Side-chain changes in a minibinder against a Hymenobacter outer membrane efflux protein

A helical surface that mixes greasy side chains with charged ones poses a double problem: a binder must cover the nonpolar parts without stranding the charges beside them. The site on this outer membrane efflux protein from Hymenobacter was such a surface. All structures and binding effects described here were computed, and none was measured.

Target sequence: MKKIYVAALLLAGFMAPSAAQAGNGDESLKSRAAVLTRRMSETTKLDEGQYLKVKQLNLRMLGEVADIKARYNGTPALDEQLSQVQMRYEWDLAAILWPRQMAAYTQSKLNVTAFNGR

Starting binder sequence: HSEDEEEAKELYEELVEMFEEYIERIKEEIEKVKNSKGEGKEEILEMLEDMLEMMEQNYSLVKKINLNLKDLKRGKRFLEGLMILFREIVERSQ

Co-folded model of the target and the binder:
């Protein structure tokens, strides 16, 4: 009813991807991926190798979100498709991060959710 | 190929069991916190309820979509990391 779309939106809202879709070009996505990766590095303390891998993952995720929105906007499938992208992204992220870093990422996401619930 | 399929089947079953166990543990902690009188109880409940919602959403998807061996290994690693956070939240609620 409301929670699946909210969860996908919180990932996107944490990084504000809705305005980012206006760019549509590779340069716009690359710039947004760089901003997102920098913020994640501040939260999780990424090393140099992790930083590059997370940046590539973020670029892929932003592209997938844009594609899903373009194909499924205004349909009942949109929320489920975004939830699948979010799940795969976070599972792939967990393969790059040490467990403590992944916990920090997740804590940051949950704190945003609890804070915005006010 | 048939060895990979057998490994994937076993890991899928393990992953489903991990999801079910962790969801139940989170539900139990939510009830324990609801019955407690600690300061900061509302914030802890919100975090636990958000974690439960995320877990139930992932579990629903796991049962619906086709997951290959790589996905299953990554899902297990994700859940292991999530349990670290859960334990930290439980310690804060005490």
């Amino acid at each position: 009813m409301k929670k699946i779309y909210v969860a996908a939106l919180l990932l996107a809202g944490f990084m504000a991807p809705s305005a980012a879709q206006a760019g549509n070009g590779d340069e716009s996505l690359k710039s947004r991926a760089a901003v997102l990766t920098r913020r994640m590095s501040e939260t999780t303390k990424l090393d140099e190798g992790q930083y590059l891998k997370v940046k590539q993952l973020n670029l892929r995720m932003l592209g997938e979100v844009a594609d899903i929105k373009a194909r499924y906007n205004g349909t009942p499938a949109l929320d489920e498709q975004l939830s699948q992208v979010q799940m795969r992204y976070e599972w792939d992220l967990a393969a790059i991060l040490w467990p403590r870093q992944m916990a920090a990422y997740t804590q940051s996401k949950l704190n945003v959710t609890a804070f915005n619930g006010r | 190929h048939s060895e990979d399929e057998e490994e994937a089947k076993e890991l899928y079953e393990e992953l489903v069991e991990m999801f079910e166990e962790y969801i139940e543990r989170i539900k139990e902690e939510i009830e324990k916190v609801k019955n407690s009188k600690g300061e900061g109880k509302e914030e802890i409940l919100e975090m636990l309820e958000d974690m439960l919602e995320m877990m139930e959403q992932n579990y629903s998807l796991v049962k619906k979509i086709n997951l290959n061996l790589k996905d299953l290994k990554r899902g297990k690693r994700f859940l292991e990391g999530l349990m670290i956070l859960f334990r930290e939240i439980v310690e804060r609620s005490q």

In the 94-residue starting design, binder L15, F19, V62, L67, R74 and F78 surrounded target W91. Each mutant was built from the current lead, initially this design, and compared with it. Changes always refer to the binder, and target residues are identified as such.

The first mutant combined E46S, E53D and G75P. In helix 2, E46 had rested against target A114 and E53 had no steady partner, while G75 in helix 3 grazed target W91. It ranked far worse. No reliable complex was predicted, possibly because proline, lacking a backbone NH, disrupted helix 3.

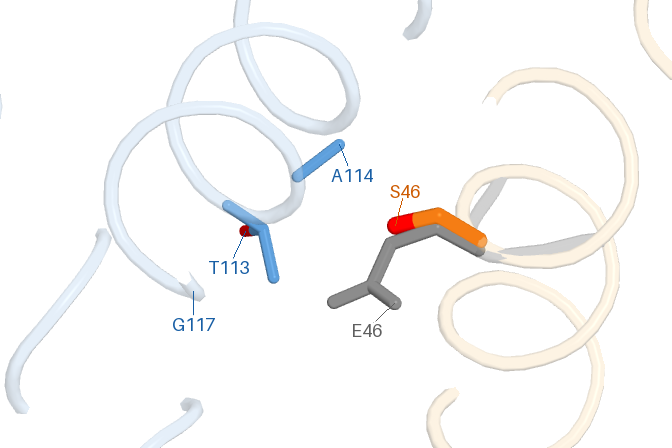
E46S overlaid on the earlier pose near target T113, A114 and G117, with the old side chain gray, the new one orange and target residues blue. These views use one predicted model apiece and draw its polar contacts as dashes; the text counts only contacts that most of the models share.

R77P and L85A both fell in helix 3. R77 had hydrogen-bonded to the backbone of target A94 and L97, and L85 lay against target T106 and Q107. The predicted loss was large. The binder could not be placed with confidence, perhaps reflecting a distorted helix and lost nonpolar bulk.

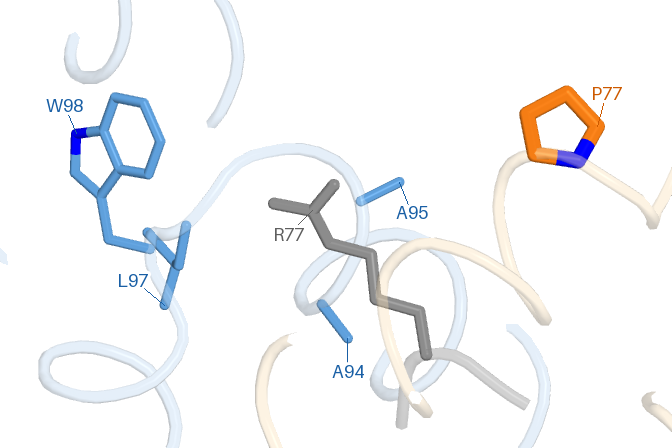
R77P overlaid on the earlier pose near target A94, A95 and L97.

F78Y and G81A altered a ring touching target E90, W91 and M102 and a glycine just reaching target A103. This mutant ranked better and became the current lead. Y78 kept those contacts and added target A94, A81 met target P99 and M102, and binder L85 gained target A103. Alanine may have filled a small gap and steadied the helix, although neither change was tested alone.

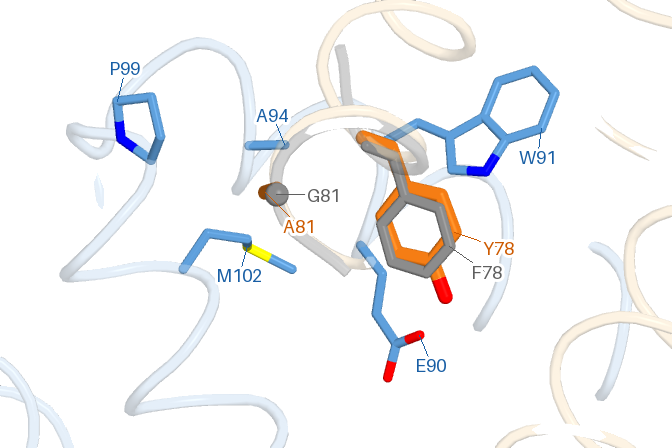
F78Y and G81A with target E90, W91, A94, P99 and M102.

M54K, N58P and N68P came next. M54 had touched target T106, N58 touched target M87 and hydrogen-bonded to target W91, and loop residue N68 had no steady contact. The modelled interaction became much weaker. K54 formed a salt bridge with target E90, but P58 lost the hydrogen bond and probably strained helix 2.

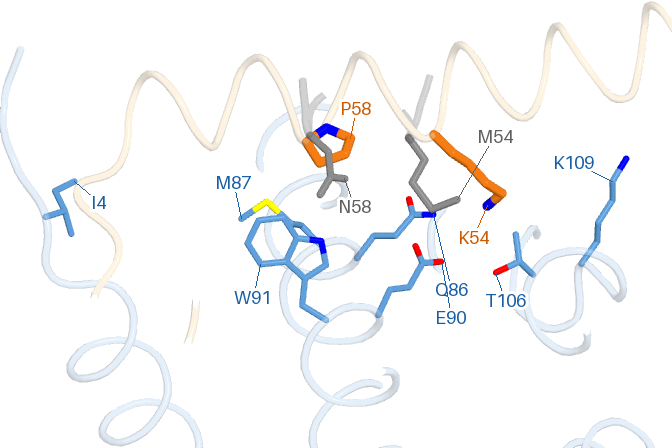
M54K and N58P with target M87, E90, W91 and T106.

L67V, D71Q and R74P replaced a loop leucine against target W91 and two residues salt-bridged to target R88 and D92, respectively. The mutant scored far below the lead. It had no dependable pose, plausibly because two charge pairs were removed as proline entered helix 3.

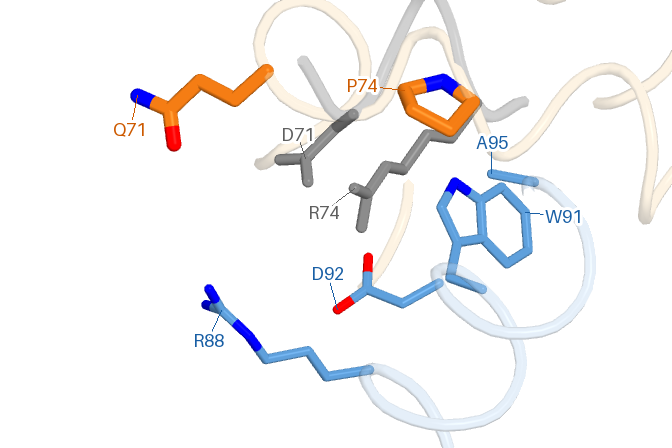
R74P and D71Q near target R88, W91 and D92.

E53Y, Y78S and I84Y were combined. In the lead, E53 contacted target K3, I4 and Y5, Y78 covered target W91 and its neighbors, and I84 touched target P99. A large predicted loss followed. The placement was uncertain, and exchanging the central ring for a small serine was one likely cause.

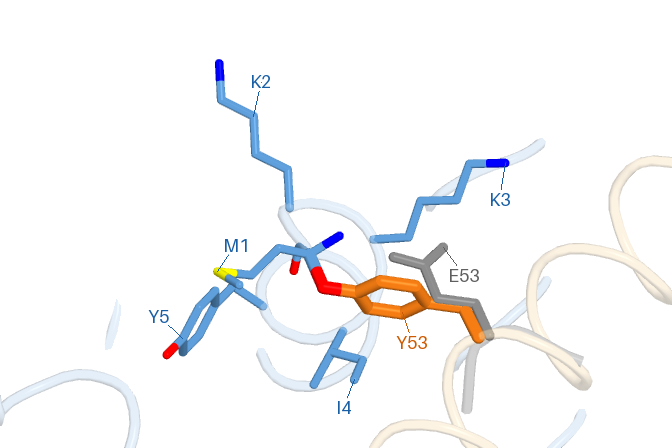
E53Y beside target M1, K2, K3, I4 and Y5.

R74L, L85M and E88D changed the partners of target D92, Q107 and R100, respectively. This mutant ranked worse. L74 retained only target W91, M85 lost target Q107, and the shorter D88 scarcely reached target R100. Binder R77 also lost its backbone hydrogen bonds, so depleted polar contacts probably contributed.

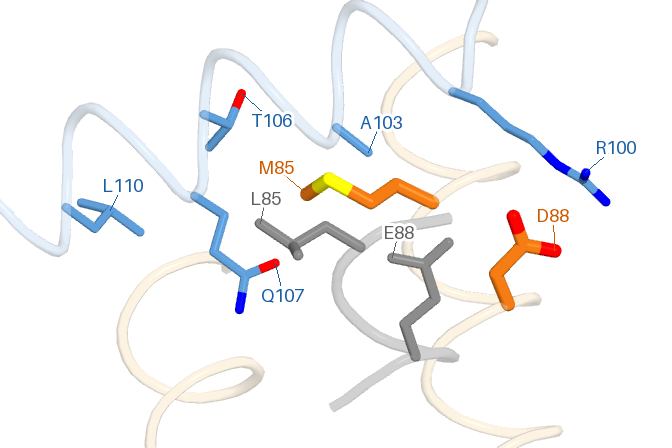
L85M and E88D with target R100, A103, T106 and Q107.

In M47L, L61P and R74I, the old methionine had brushed target Q107 and L110, the leucine lay across target S83, Q84 and M87, and the arginine paired with target D92. The result scored far below the lead. L47 remained peripheral, P61 kept only target M87, and I74 could form no salt bridge. Binder F19 also left target W91, suggesting a wider disturbance.

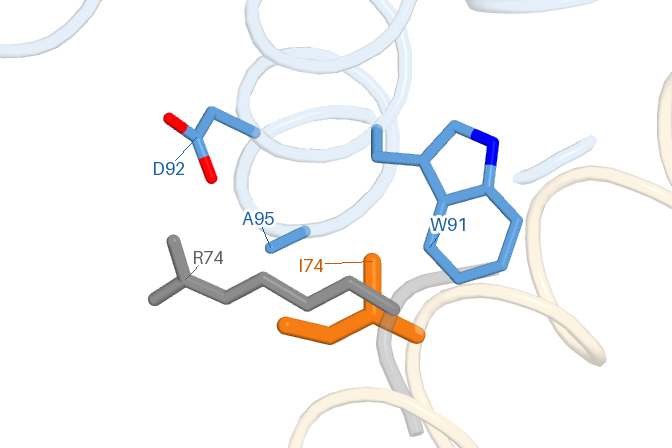
R74I with target W91, D92 and A95.

E53W and Y78F changed the glutamate at the target's N-terminal loop and removed the hydroxyl from the ring beside target W91. The predicted loss was large. F78 kept all of the tyrosine's neighbors, whereas W53 touched target K3 and V6 but lost the backbone hydrogen bond to target I4. This pointed toward position 53 without excluding a role for the hydroxyl.

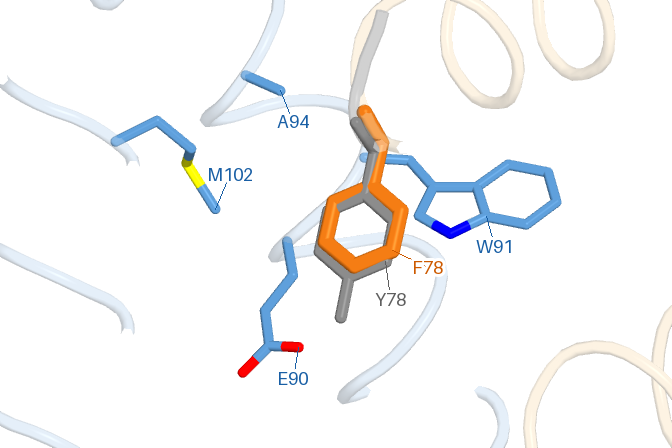
Y78F with target E90, W91, A94 and M102.

N68P, R74N and R77V replaced the free loop asparagine, the arginine paired with target D92, and the arginine bonded to the backbone of target A94 and L97. A predicted gain made this mutant the current lead. P68 made no steady contact, N74 touched target W91 and hydrogen-bonded to target D92, and V77 rested on target A94. Binder K70 took over the salt bridge to target D92, although binder N58 lost its bond to target W91. Keeping that aspartate paired while stiffening the loop may have helped, but no single change could be credited.

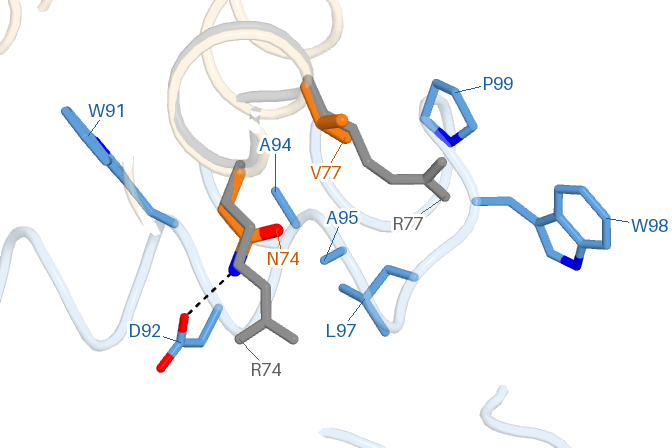
R74N and R77V with target W91, D92, A94 and L97.

Q57M, Y78N and L85A removed a hydrogen bond to target S83, the ring against target W91, and the leucine spanning target A103, T106 and Q107. The mutant ranked far worse. No trustworthy pose emerged, as in the earlier mutants that shrank position 78 or 85, suggesting that both needed bulk.

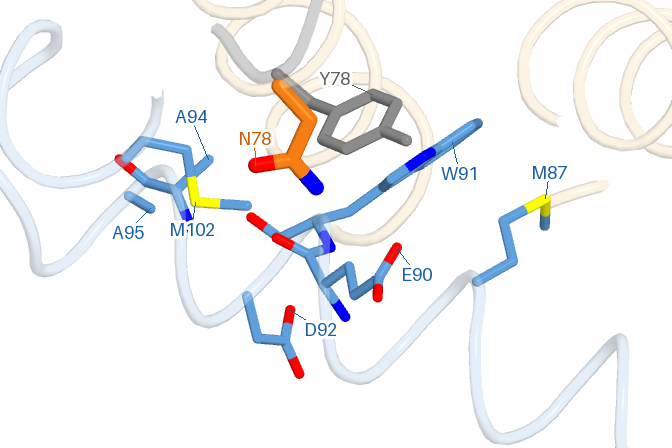
Y78N overlaid on the earlier pose near target E90, W91 and M102.

L15I, E49D and V62L were chemically conservative. L15 in helix 1 and V62 in helix 2 both touched target W91, while E49 had no steady partner. The mutant scored far below the lead. Its position was unresolved, perhaps because the space around the tryptophan was sensitive to side-chain shape.

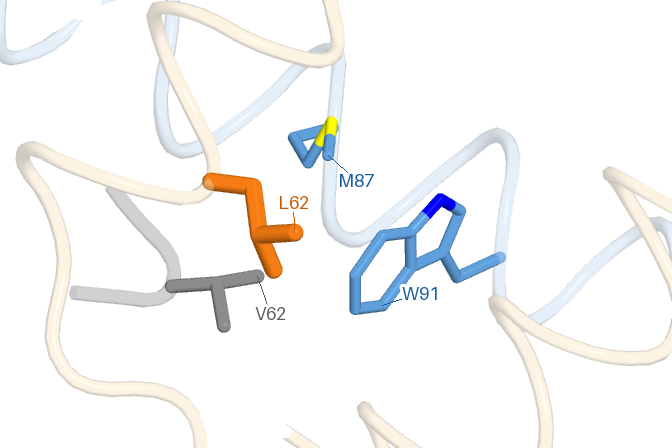
V62L with target M87 and W91.

E49W, D71I and A81Q changed that free glutamate, the aspartate paired with target R88, and the alanine against target M102. The modelled interaction weakened. W49 found no partner, I71 touched target W91, and Q81 hydrogen-bonded to the backbone of target A94 and L97. These additions apparently failed to offset the lost salt bridges to target R88 and R100.

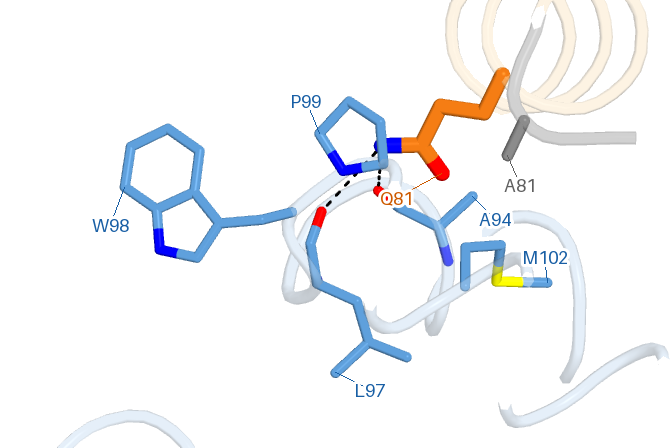
A81Q with target A94, L97, P99 and M102.

N58A, V62A and D71L altered the contacts with target M87, W91 and R88, respectively. The outcome was a large predicted loss. No binding mode could be assigned, plausibly because two side chains shrank and a charge pair disappeared.

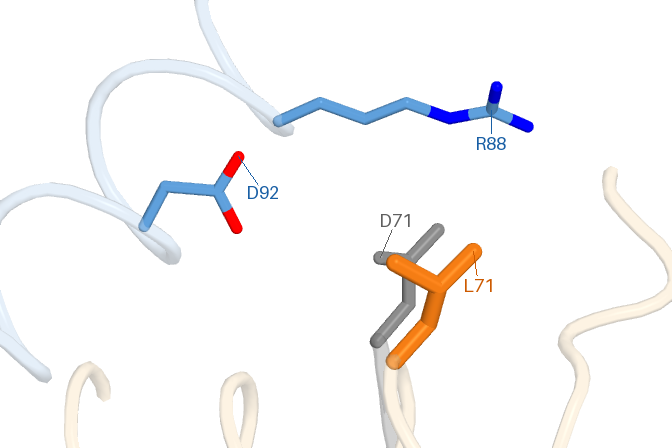
D71L overlaid on the earlier pose near target R88 and D92.

L61F and G75A enlarged the leucine over target S83, Q84 and M87 and the glycine skimming target W91. This pair ranked far worse. The complex was poorly defined, and either larger residue could have crowded the interface.

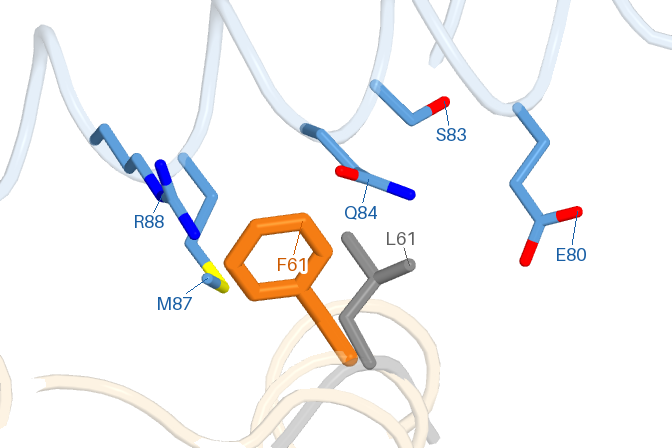
L61F overlaid on the earlier pose near target S83, Q84 and M87.

E49I and R92L changed a glutamate without steady contacts and an arginine only lightly touching target Q107. The modelled interaction became much weaker. Neither new residue engaged the target, but the binder shifted and lost its salt bridges to target R88 and D92. The local contacts did not explain that movement.

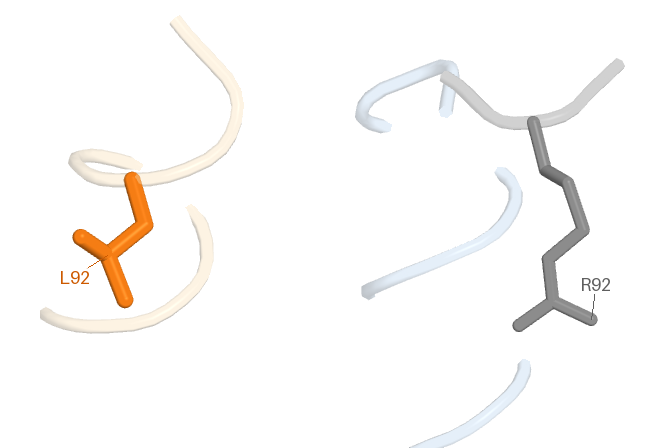
R92L, with the old binder overlaid on the new pose.

N58P and D71L replaced the asparagine against target M87 and the aspartate bridging to target R88. The mutant fell far below the lead. Its pose was unreliable, and both a helical proline and an unpaired target arginine were plausible causes.

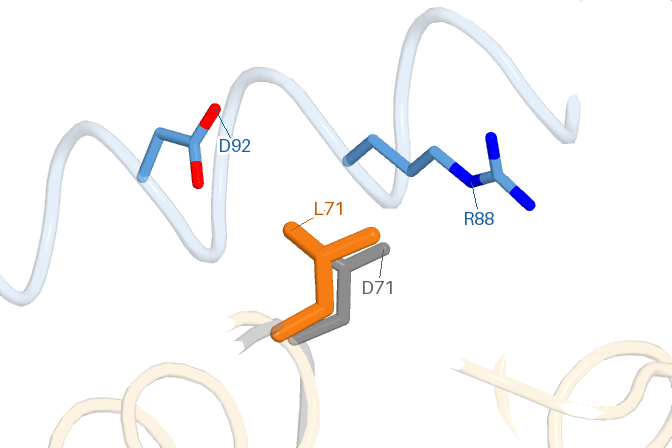
D71L overlaid on the earlier pose beside target R88 and D92.

V62L and G75A added a carbon to each of two residues bordering target W91. A large predicted loss resulted. Again no arrangement was convincing, consistent with little spare room around the indole ring.

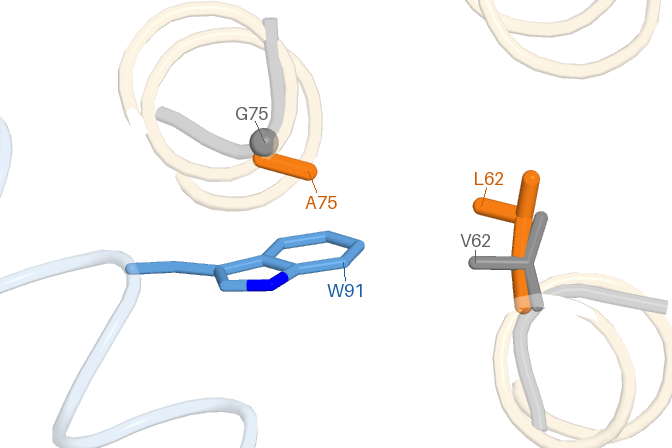
V62L and G75A overlaid on the earlier pose beside target W91.

E53S, L61M and N74G were made together. E53 now hydrogen-bonded to the backbone of target M1 and K2, L61 covered target S83, Q84 and M87, and N74 bonded to target D92. This mutant ranked far worse. M61 kept its neighbors, but S53 and G74 lost their hydrogen bonds, and binder D71 parted from target R88. The missing polar contacts, and perhaps glycine's flexibility, were likely contributors.

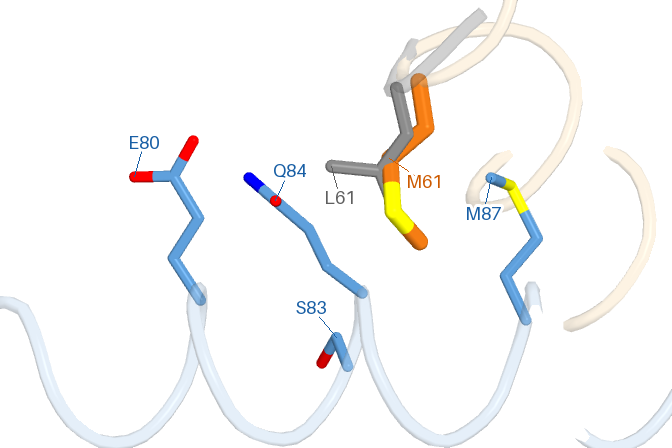
L61M with target E80, S83, Q84 and M87.

The best design carried N68P, R74N, R77V, F78Y and G81A. It ranked far better than the start, and its interface was predicted with confidence.

Final binder sequence: HSEDEEEAKELYEELVEMFEEYIERIKEEIEKVKNSKGEGKEEILEMLEDMLEMMEQNYSLVKKINLPLKDLKNGKVYLEALMILFREIVERSQ

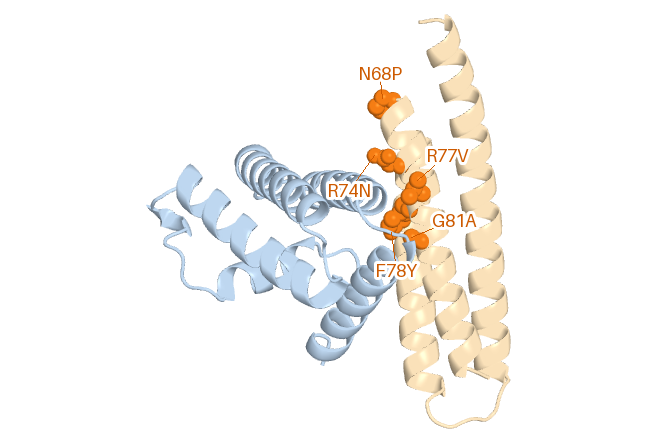
The final complex, with the target pale blue, the binder pale orange and side chains differing from the start as orange spheres.

Although changes were always tested in groups, the predictions favored a close nonpolar enclosure of target W91 by binder L15, F19, V62, L67 and an aromatic ring at 78, with glycine retained at 75. They favored binder L61 over target M87, a small alanine at 81 against target M102, and L85 along target A103, T106 and Q107. Around this core, the preferred design paired binder K64 with target E80, K70 and a polar residue at 74 with target D92, D71 with target R88, and E88 with target R100, while binder E53 and Q57 supplied hydrogen bonds. The predictions argued against proline within the helices, resizing the side chains around target W91, and trading charge pairs for nonpolar contacts.